User: Which surface of this bacterial RNA-binding protein does the nanobody cover?

Target: MEIKIKDEYIKLDQLLKFANLVASGGEAKEVIKQGMVLVNGEIETRRGKKIRPSDIVSFADEEIMVK

Starting nanobody: QVQLVESGGGLVQPGGSLRLSCVASGFTLSSDSSAYMGWFRQAPGKEREGLSRIELGSSGTTSYSDSVKGRFTISRDNAKNTVYLQMNSLKPEDTAVYYCARMSLRRRSGLGEAYWGQGTQVTVSS

Co-folded model of the target and the binder:
Amino acid sequence: MEIKIKDEYIKLDQLLKFANLVASGGEAKEVIKQGMVLVNGEIETRRGKKIRPSDIVSFADEEIMVK
Amino acid sequence: QVQLVESGGGLVQPGGSLRLSCVASGFTLSSDSSAYMGWFRQAPGKEREGLSRIELGSSGTTSYSDSVKGRFTISRDNAKNTVYLQMNSLKPEDTAVYYCARMSLRRRSGLGEAYWGQGTQVTVSS
């Protein structure tokens, strides 16, 4: 899926919530800390990771291209 | 009954190497296409962090965190039902208890809970 952001970046936990891949910020934190989320093909464990246009986020067999 | 047993930890000097093993039982690494195995670590007073993962089933896709990329290598041996973490160029900040885990690729559901081993201590000190 593709997600367009207005700002320079979106935090990783906020992106997962915005994409409806998690139900809450607590769930986002947990799945990120468990290493279930990839950013550009690598594990990201920081819920506050800044995701910028052109980044690719993978979780739960979904792939998000941020624009 | 899913069970994961880590081994291979110990004391090593900076710049040294260790290879951790995680023997799995209760499921088969080569046939579990909805899951992955990961390595995690937790130092005293710190949060547990994910280091590496390898997809199970016919996939073999590996991923690494920035903290270990280029120094650590995850692999698996399907015949031994075992996952490995080769750790090279070890640093004092790598000192931690290391855990392997089986994790679901799917969204969190009651059916896809993580299974953790008991951990193995790695100490990097001169």

Expert: It covers a helix and the neighbouring loops and strands. The binder's CDR3 loop lies near target N20, L21 and E27, CDR1 meets target M36, and CDR2 and the framework reach target L38, E42 and I43. Numbering is sequential along each chain, not an antibody scheme. Every structure and binding effect here is computed rather than measured.

User: Binder R53->F with R107->L: keep or toss, binding-wise?

Expert: R53 in CDR2 hydrogen-bonds to the target's M36 backbone and rests against L38 and I43. R107 in CDR3 bonds to the target's N20 backbone and touches L21 and A60. Toss; predicted binding worsens. No reliable pose emerges. Neither new side chain can donate a hydrogen bond, so either swap could be responsible.

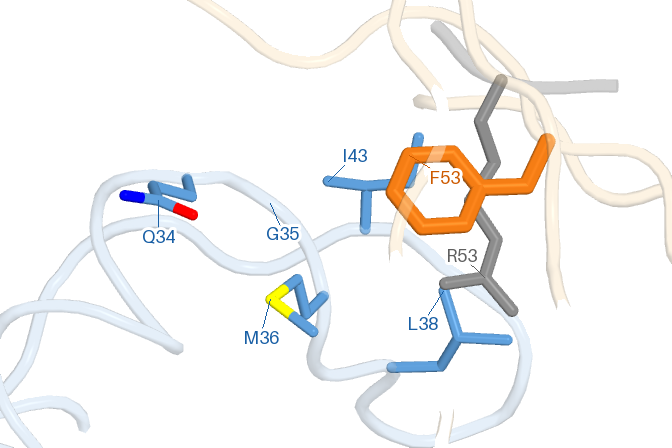
R53->F near target M36, L38 and I43, with the old side chain gray, the new one orange and target residues blue. Here and below, any dashes link polar atoms that lie close in one sampled model; only those that persist from model to model count as bonds in the text.

User: Sort R53->M alone into one of three bins: stronger binder, weaker binder, or no change.

Expert: This isolates the arginine touching target M36, L38 and I43. Weaker binder, by prediction. The mutant's placement is uncertain, but methionine is also long and flexible, which suggests that arginine's charged, hydrogen-bonding tip matters.

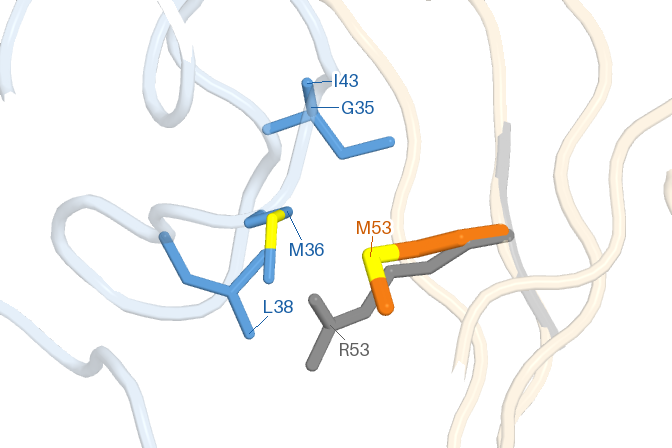
R53->M laid onto the earlier design's pose, beside target M36, L38 and I43.

User: Does L105->P with E113->D leave binding intact?

Expert: Both sit in CDR3, where L105 grazes target A60 and D61 and E113 has no lasting contact. Yes, and predicted binding improves greatly. P105 settles against target M36 and F59, while D113 still has no steady partner. Binder F40 gains target M36 and binder R48 bonds to target Q34, which binder M103 leaves. Proline may stiffen the loop against a hydrophobic patch, though neither swap is tested alone. Both carry forward in the best design so far.

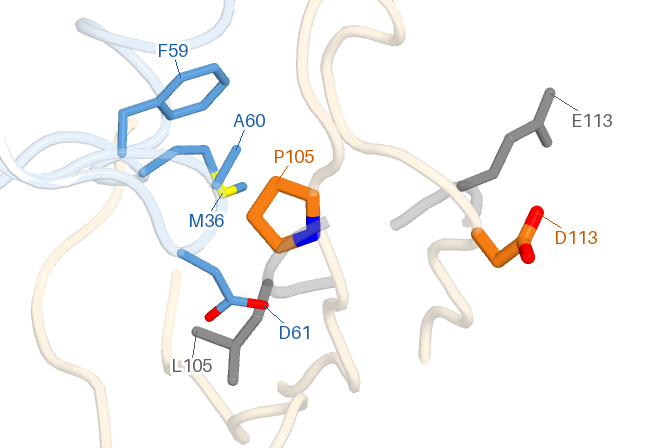
L105->P and E113->D, with target M36, F59, A60 and D61.

User: R106->F with L111->W: keep or toss?

Expert: In CDR3, R106 only brushes target F59 and A60, while L111 nestles against target V31, Q34 and M36. Toss; predicted binding worsens sharply. There is no dependable pose to inspect. Tryptophan may be too bulky for the leucine's niche, but the phenylalanine could also contribute.

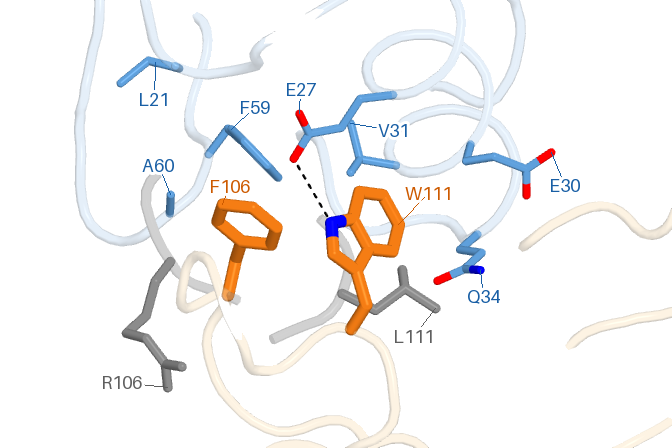
L111->W and R106->F, with target V31, Q34, F59 and A60.

User: Which bin takes R108->L with L111->R: stronger, weaker or unchanged?

Expert: R108 hydrogen-bonds to target N20, lies against V22 and A23, and pairs backbones with L21. L111 covers target V31, Q34 and M36. Much weaker, as modelled. L108 keeps the packing and backbone pairing but loses the N20 bond, and R111 merely skims target E27 and E30. Losing both a polar bond and a hydrophobic contact plausibly explains the drop.

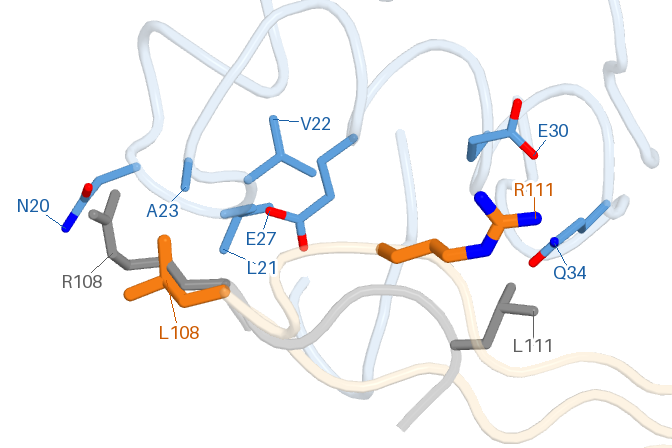
R108->L and L111->R, with target N20, L21, E27, E30 and Q34.

User: Does M103->R leave binding intact?

Expert: M103 in CDR3 leans on target M36. No, it severely impairs predicted binding. R103 still reaches M36, but binder Y36 and F40 lose their packing there, and F40 also leaves target Q34. A charge probably disrupts the hydrophobic cluster around the target's methionine.

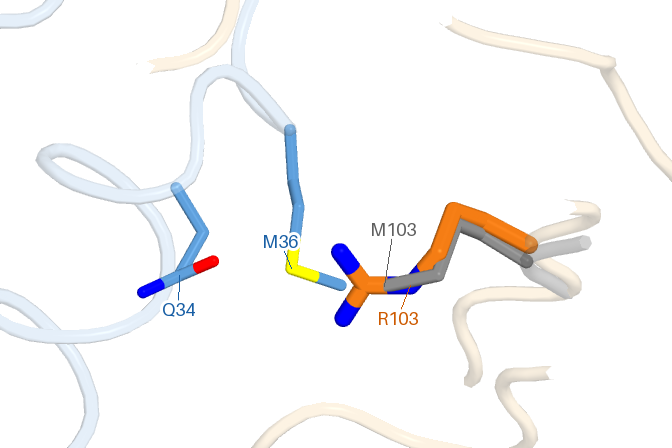
M103->R beside target Q34 and M36.

User: Keep or toss R108->G with L111->P?

Expert: R108 grips the target loop from N20 to A23, and L111 sits on target V31, Q34 and M36. Toss; computed binding worsens. G108 retains only the backbone pairing with target L21, while P111 touches target E30, Q34 and M36 but not V31. Binder Y36 and F40 also slip off target M36. Thinner packing is a likely cause, with neither swap singled out.

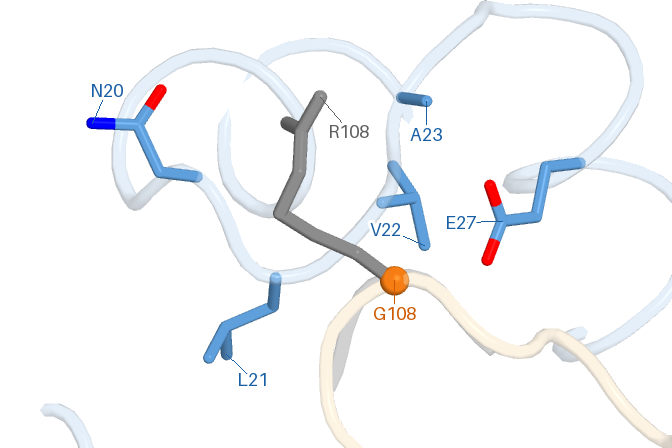
R108->G beside target N20, L21, V22 and A23.

User: Is R107->N a stronger binder, a weaker binder, or no change?

Expert: R107 bonds to the target's N20 backbone and lies along L21. A weaker binder is predicted. N107 touches target M36 instead, and binder P105 gains backbone bonds to target A60 and D61, while binder Y36 and F40 lose packing. Asparagine seems too short to hold the original anchor, letting the interface shift.

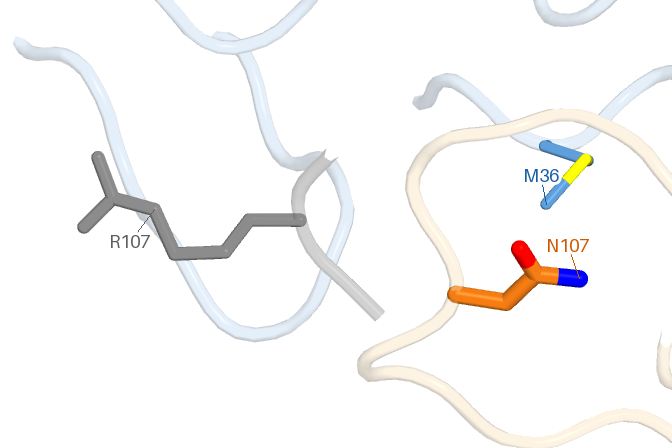
R107->N near target M36, with the old binder laid onto the new pose.

User: Does binding survive R53->F with S109->R?

Expert: R53 bonds to the target's M36 backbone and contacts L38, while the backbone of S109 bonds to target E27. No, predicted binding is badly impaired. The mutant cannot be placed with confidence. The result fits the earlier cost of replacing R53, though R109 may add to it.

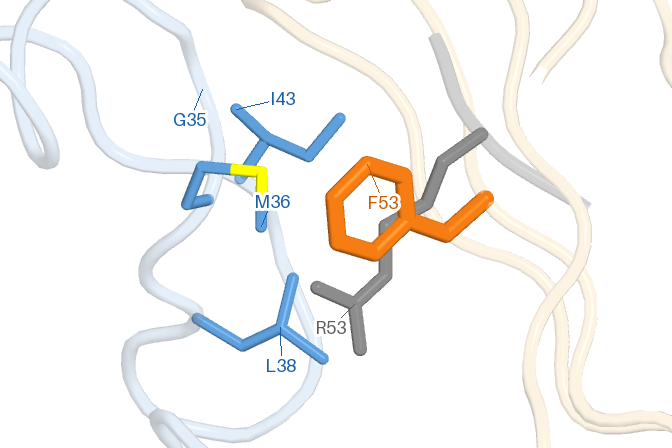
R53->F beside target G35, M36, L38 and I43.

User: R106->E with S109->G: keep or toss?

Expert: R106 sits at the fringe of target F59 and A60, and S109 has its backbone bond to target E27. Either; predicted binding is about the same. E106 stays at the fringe, and G109 only grazes E27. Neither the positive charge nor that bond appears essential, unless the swaps offset each other. The best design so far stays as it is.

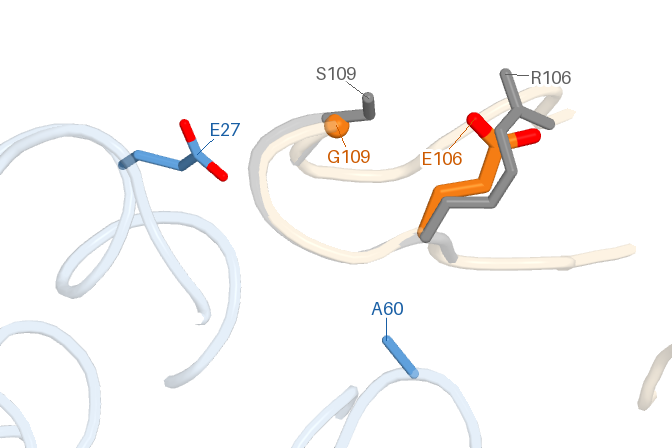
R106->E and S109->G, with target E27 and A60.

User: Sort Y36->S with R106->Y: stronger, weaker or unchanged?

Expert: Binder Y36 in CDR1 rests on target M36, and R106 lightly touches target F59 and A60. Far weaker, by prediction. No trustworthy pose results. Serine lacks the ring that covers the methionine, a plausible cost that cannot be separated from the other swap.

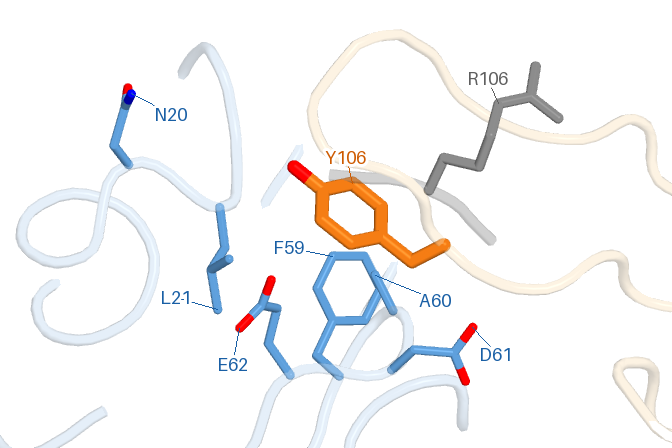
R106->Y laid onto the earlier design's pose, near target F59, A60 and D61.

User: Does S104->R with R108->K leave binding intact?

Expert: S104 has no persistent target contact, while R108 holds the target's N20 to A23 loop. Yes, and it improves predicted binding. R104 finds no steady partner either. K108 keeps the bonds to target N20 and L21 and the packing on V22, but not A23. Binder P105 trades target F59 for A60. Lysine appears to preserve most of arginine's role, but the contacts do not explain the gain. Both swaps join the best design so far.

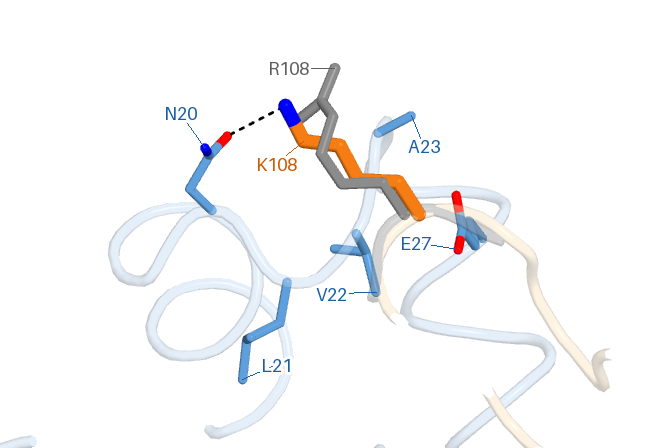
R108->K beside target N20, L21, V22 and A23.

User: R53->I with L111->V: keep or toss?

Expert: R53 engages the target's M36 backbone and L38, and L111 now lies against target Q34 and M36. Toss; modelled binding falls steeply. The new contacts are uncertain. Isoleucine cannot supply arginine's hydrogen bond and valine has less reach than leucine, so both may hurt.

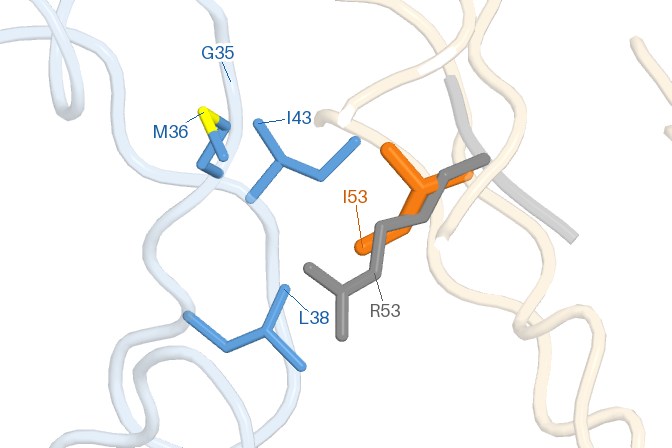
R53->I beside target M36, L38 and I43.

User: Which bin for R106->H: stronger, weaker or no change?

Expert: R106 makes only glancing contact with target F59 and A60. Weaker, according to the prediction. H106 brushes the same two residues, so the contacts offer no explanation.

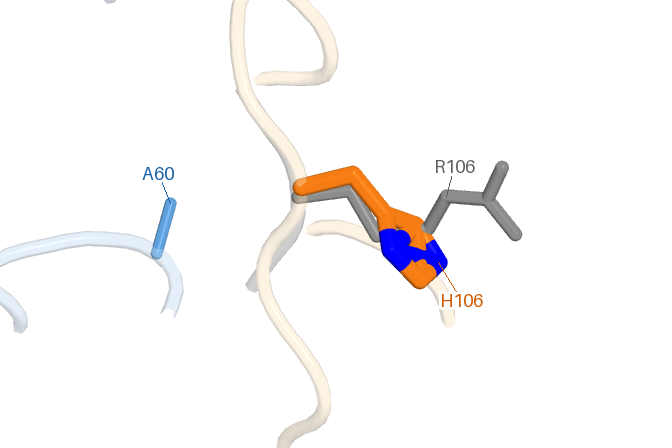
R106->H beside target A60.

User: Does M103->K with R107->P leave binding intact?

Expert: M103 presses on target M36. R107 bonds to the target's N20 backbone, touches L21 and now forms a salt bridge with E62. No, predicted binding suffers greatly. K103 scarcely reaches target Q34 and M36, and P107 contacts target L21 and A60 without either polar link. Binder F40 and R48 also lose their hold on target Q34. Both swaps probably cost something, as single replacements at these positions do.

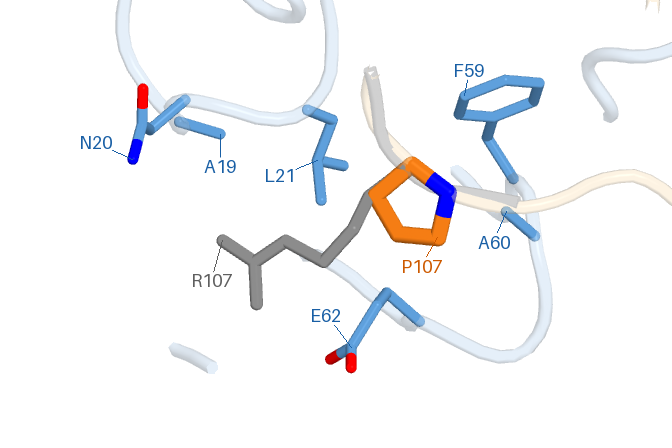
R107->P beside target N20, L21, A60 and E62.

User: Y36->F: keep or toss?

Expert: In the best design so far, binder Y36 only skims target G35 and M36. Keep; predicted binding improves. F36 sits against target M36, as does binder F40, while binder R53 regains target I43 and binder P105 regains target F59. Removing the hydroxyl likely lets the ring fit the hydrophobic cluster more closely. This swap carries forward.

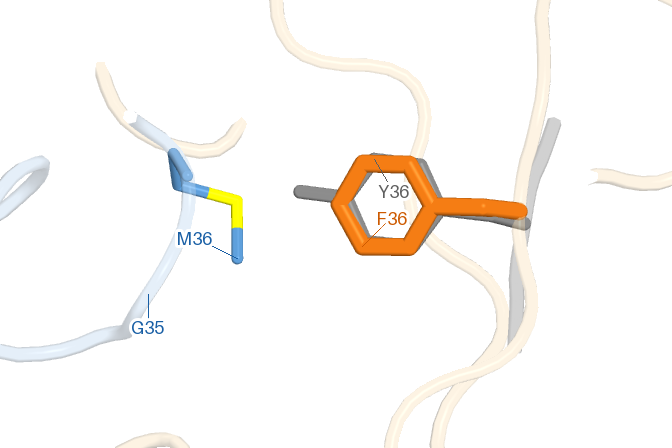
Y36->F beside target G35 and M36.

User: Sort F36->L: stronger binder, weaker binder, or no change?

Expert: The binder's F36 ring lies against target M36. Weaker binder, as computed. L36 hardly reaches that methionine, and binder L111 loses target V31. Hydrophobicity alone seems insufficient here; a broad aromatic face probably suits methionine better.

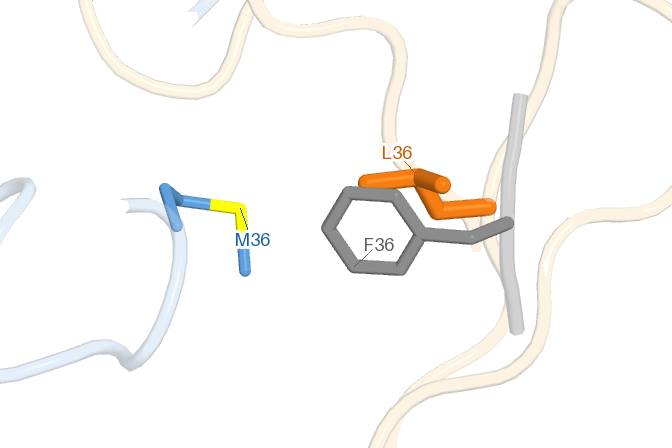
F36->L beside target M36.

User: Which design ranks highest overall?

Expert: The mutant carrying Y36->F, S104->R, L105->P, R108->K and E113->D. It is predicted to bind far better than the start, with a confidently modelled interface.

Its sequence: QVQLVESGGGLVQPGGSLRLSCVASGFTLSSDSSAFMGWFRQAPGKEREGLSRIELGSSGTTSYSDSVKGRFTISRDNAKNTVYLQMNSLKPEDTAVYYCARMRPRRKSGLGDAYWGQGTQVTVSS

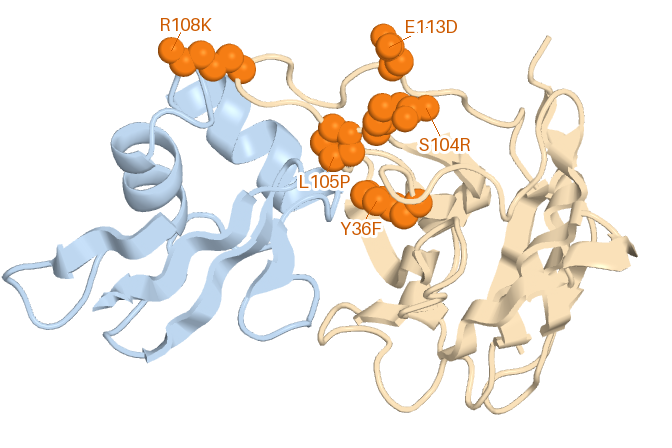
The whole final complex, with the target pale blue, the binder pale orange and side chains that differ from the start as orange spheres.

User: What does this target want from a binder?

Expert: The predictions favor a hydrophobic collar around target M36, made of binder F36, F40, M103, P105 and L111. Binder position 36 does best with phenylalanine, 103 with methionine over a charged residue, and 111 apparently with leucine. The evidence for L111 and P105 comes only from paired swaps.

Around that collar, they favor long hydrogen-bond donors: binder R53 to the target's M36 backbone, binder R107 to the target's N20 backbone, and lysine or arginine at binder 108 against target N20. The framework adds polar contacts that no swap tests, including binder R48 with target Q34, binder Y64 with target I43, and binder K69 with target E42.

They argue against putting charge into the collar, markedly resizing its side chains, or replacing those long donors with short or nonpolar residues. Even the edge needs care: binder position 106 appears to tolerate glutamate, in a paired swap, yet histidine there lowers predicted binding.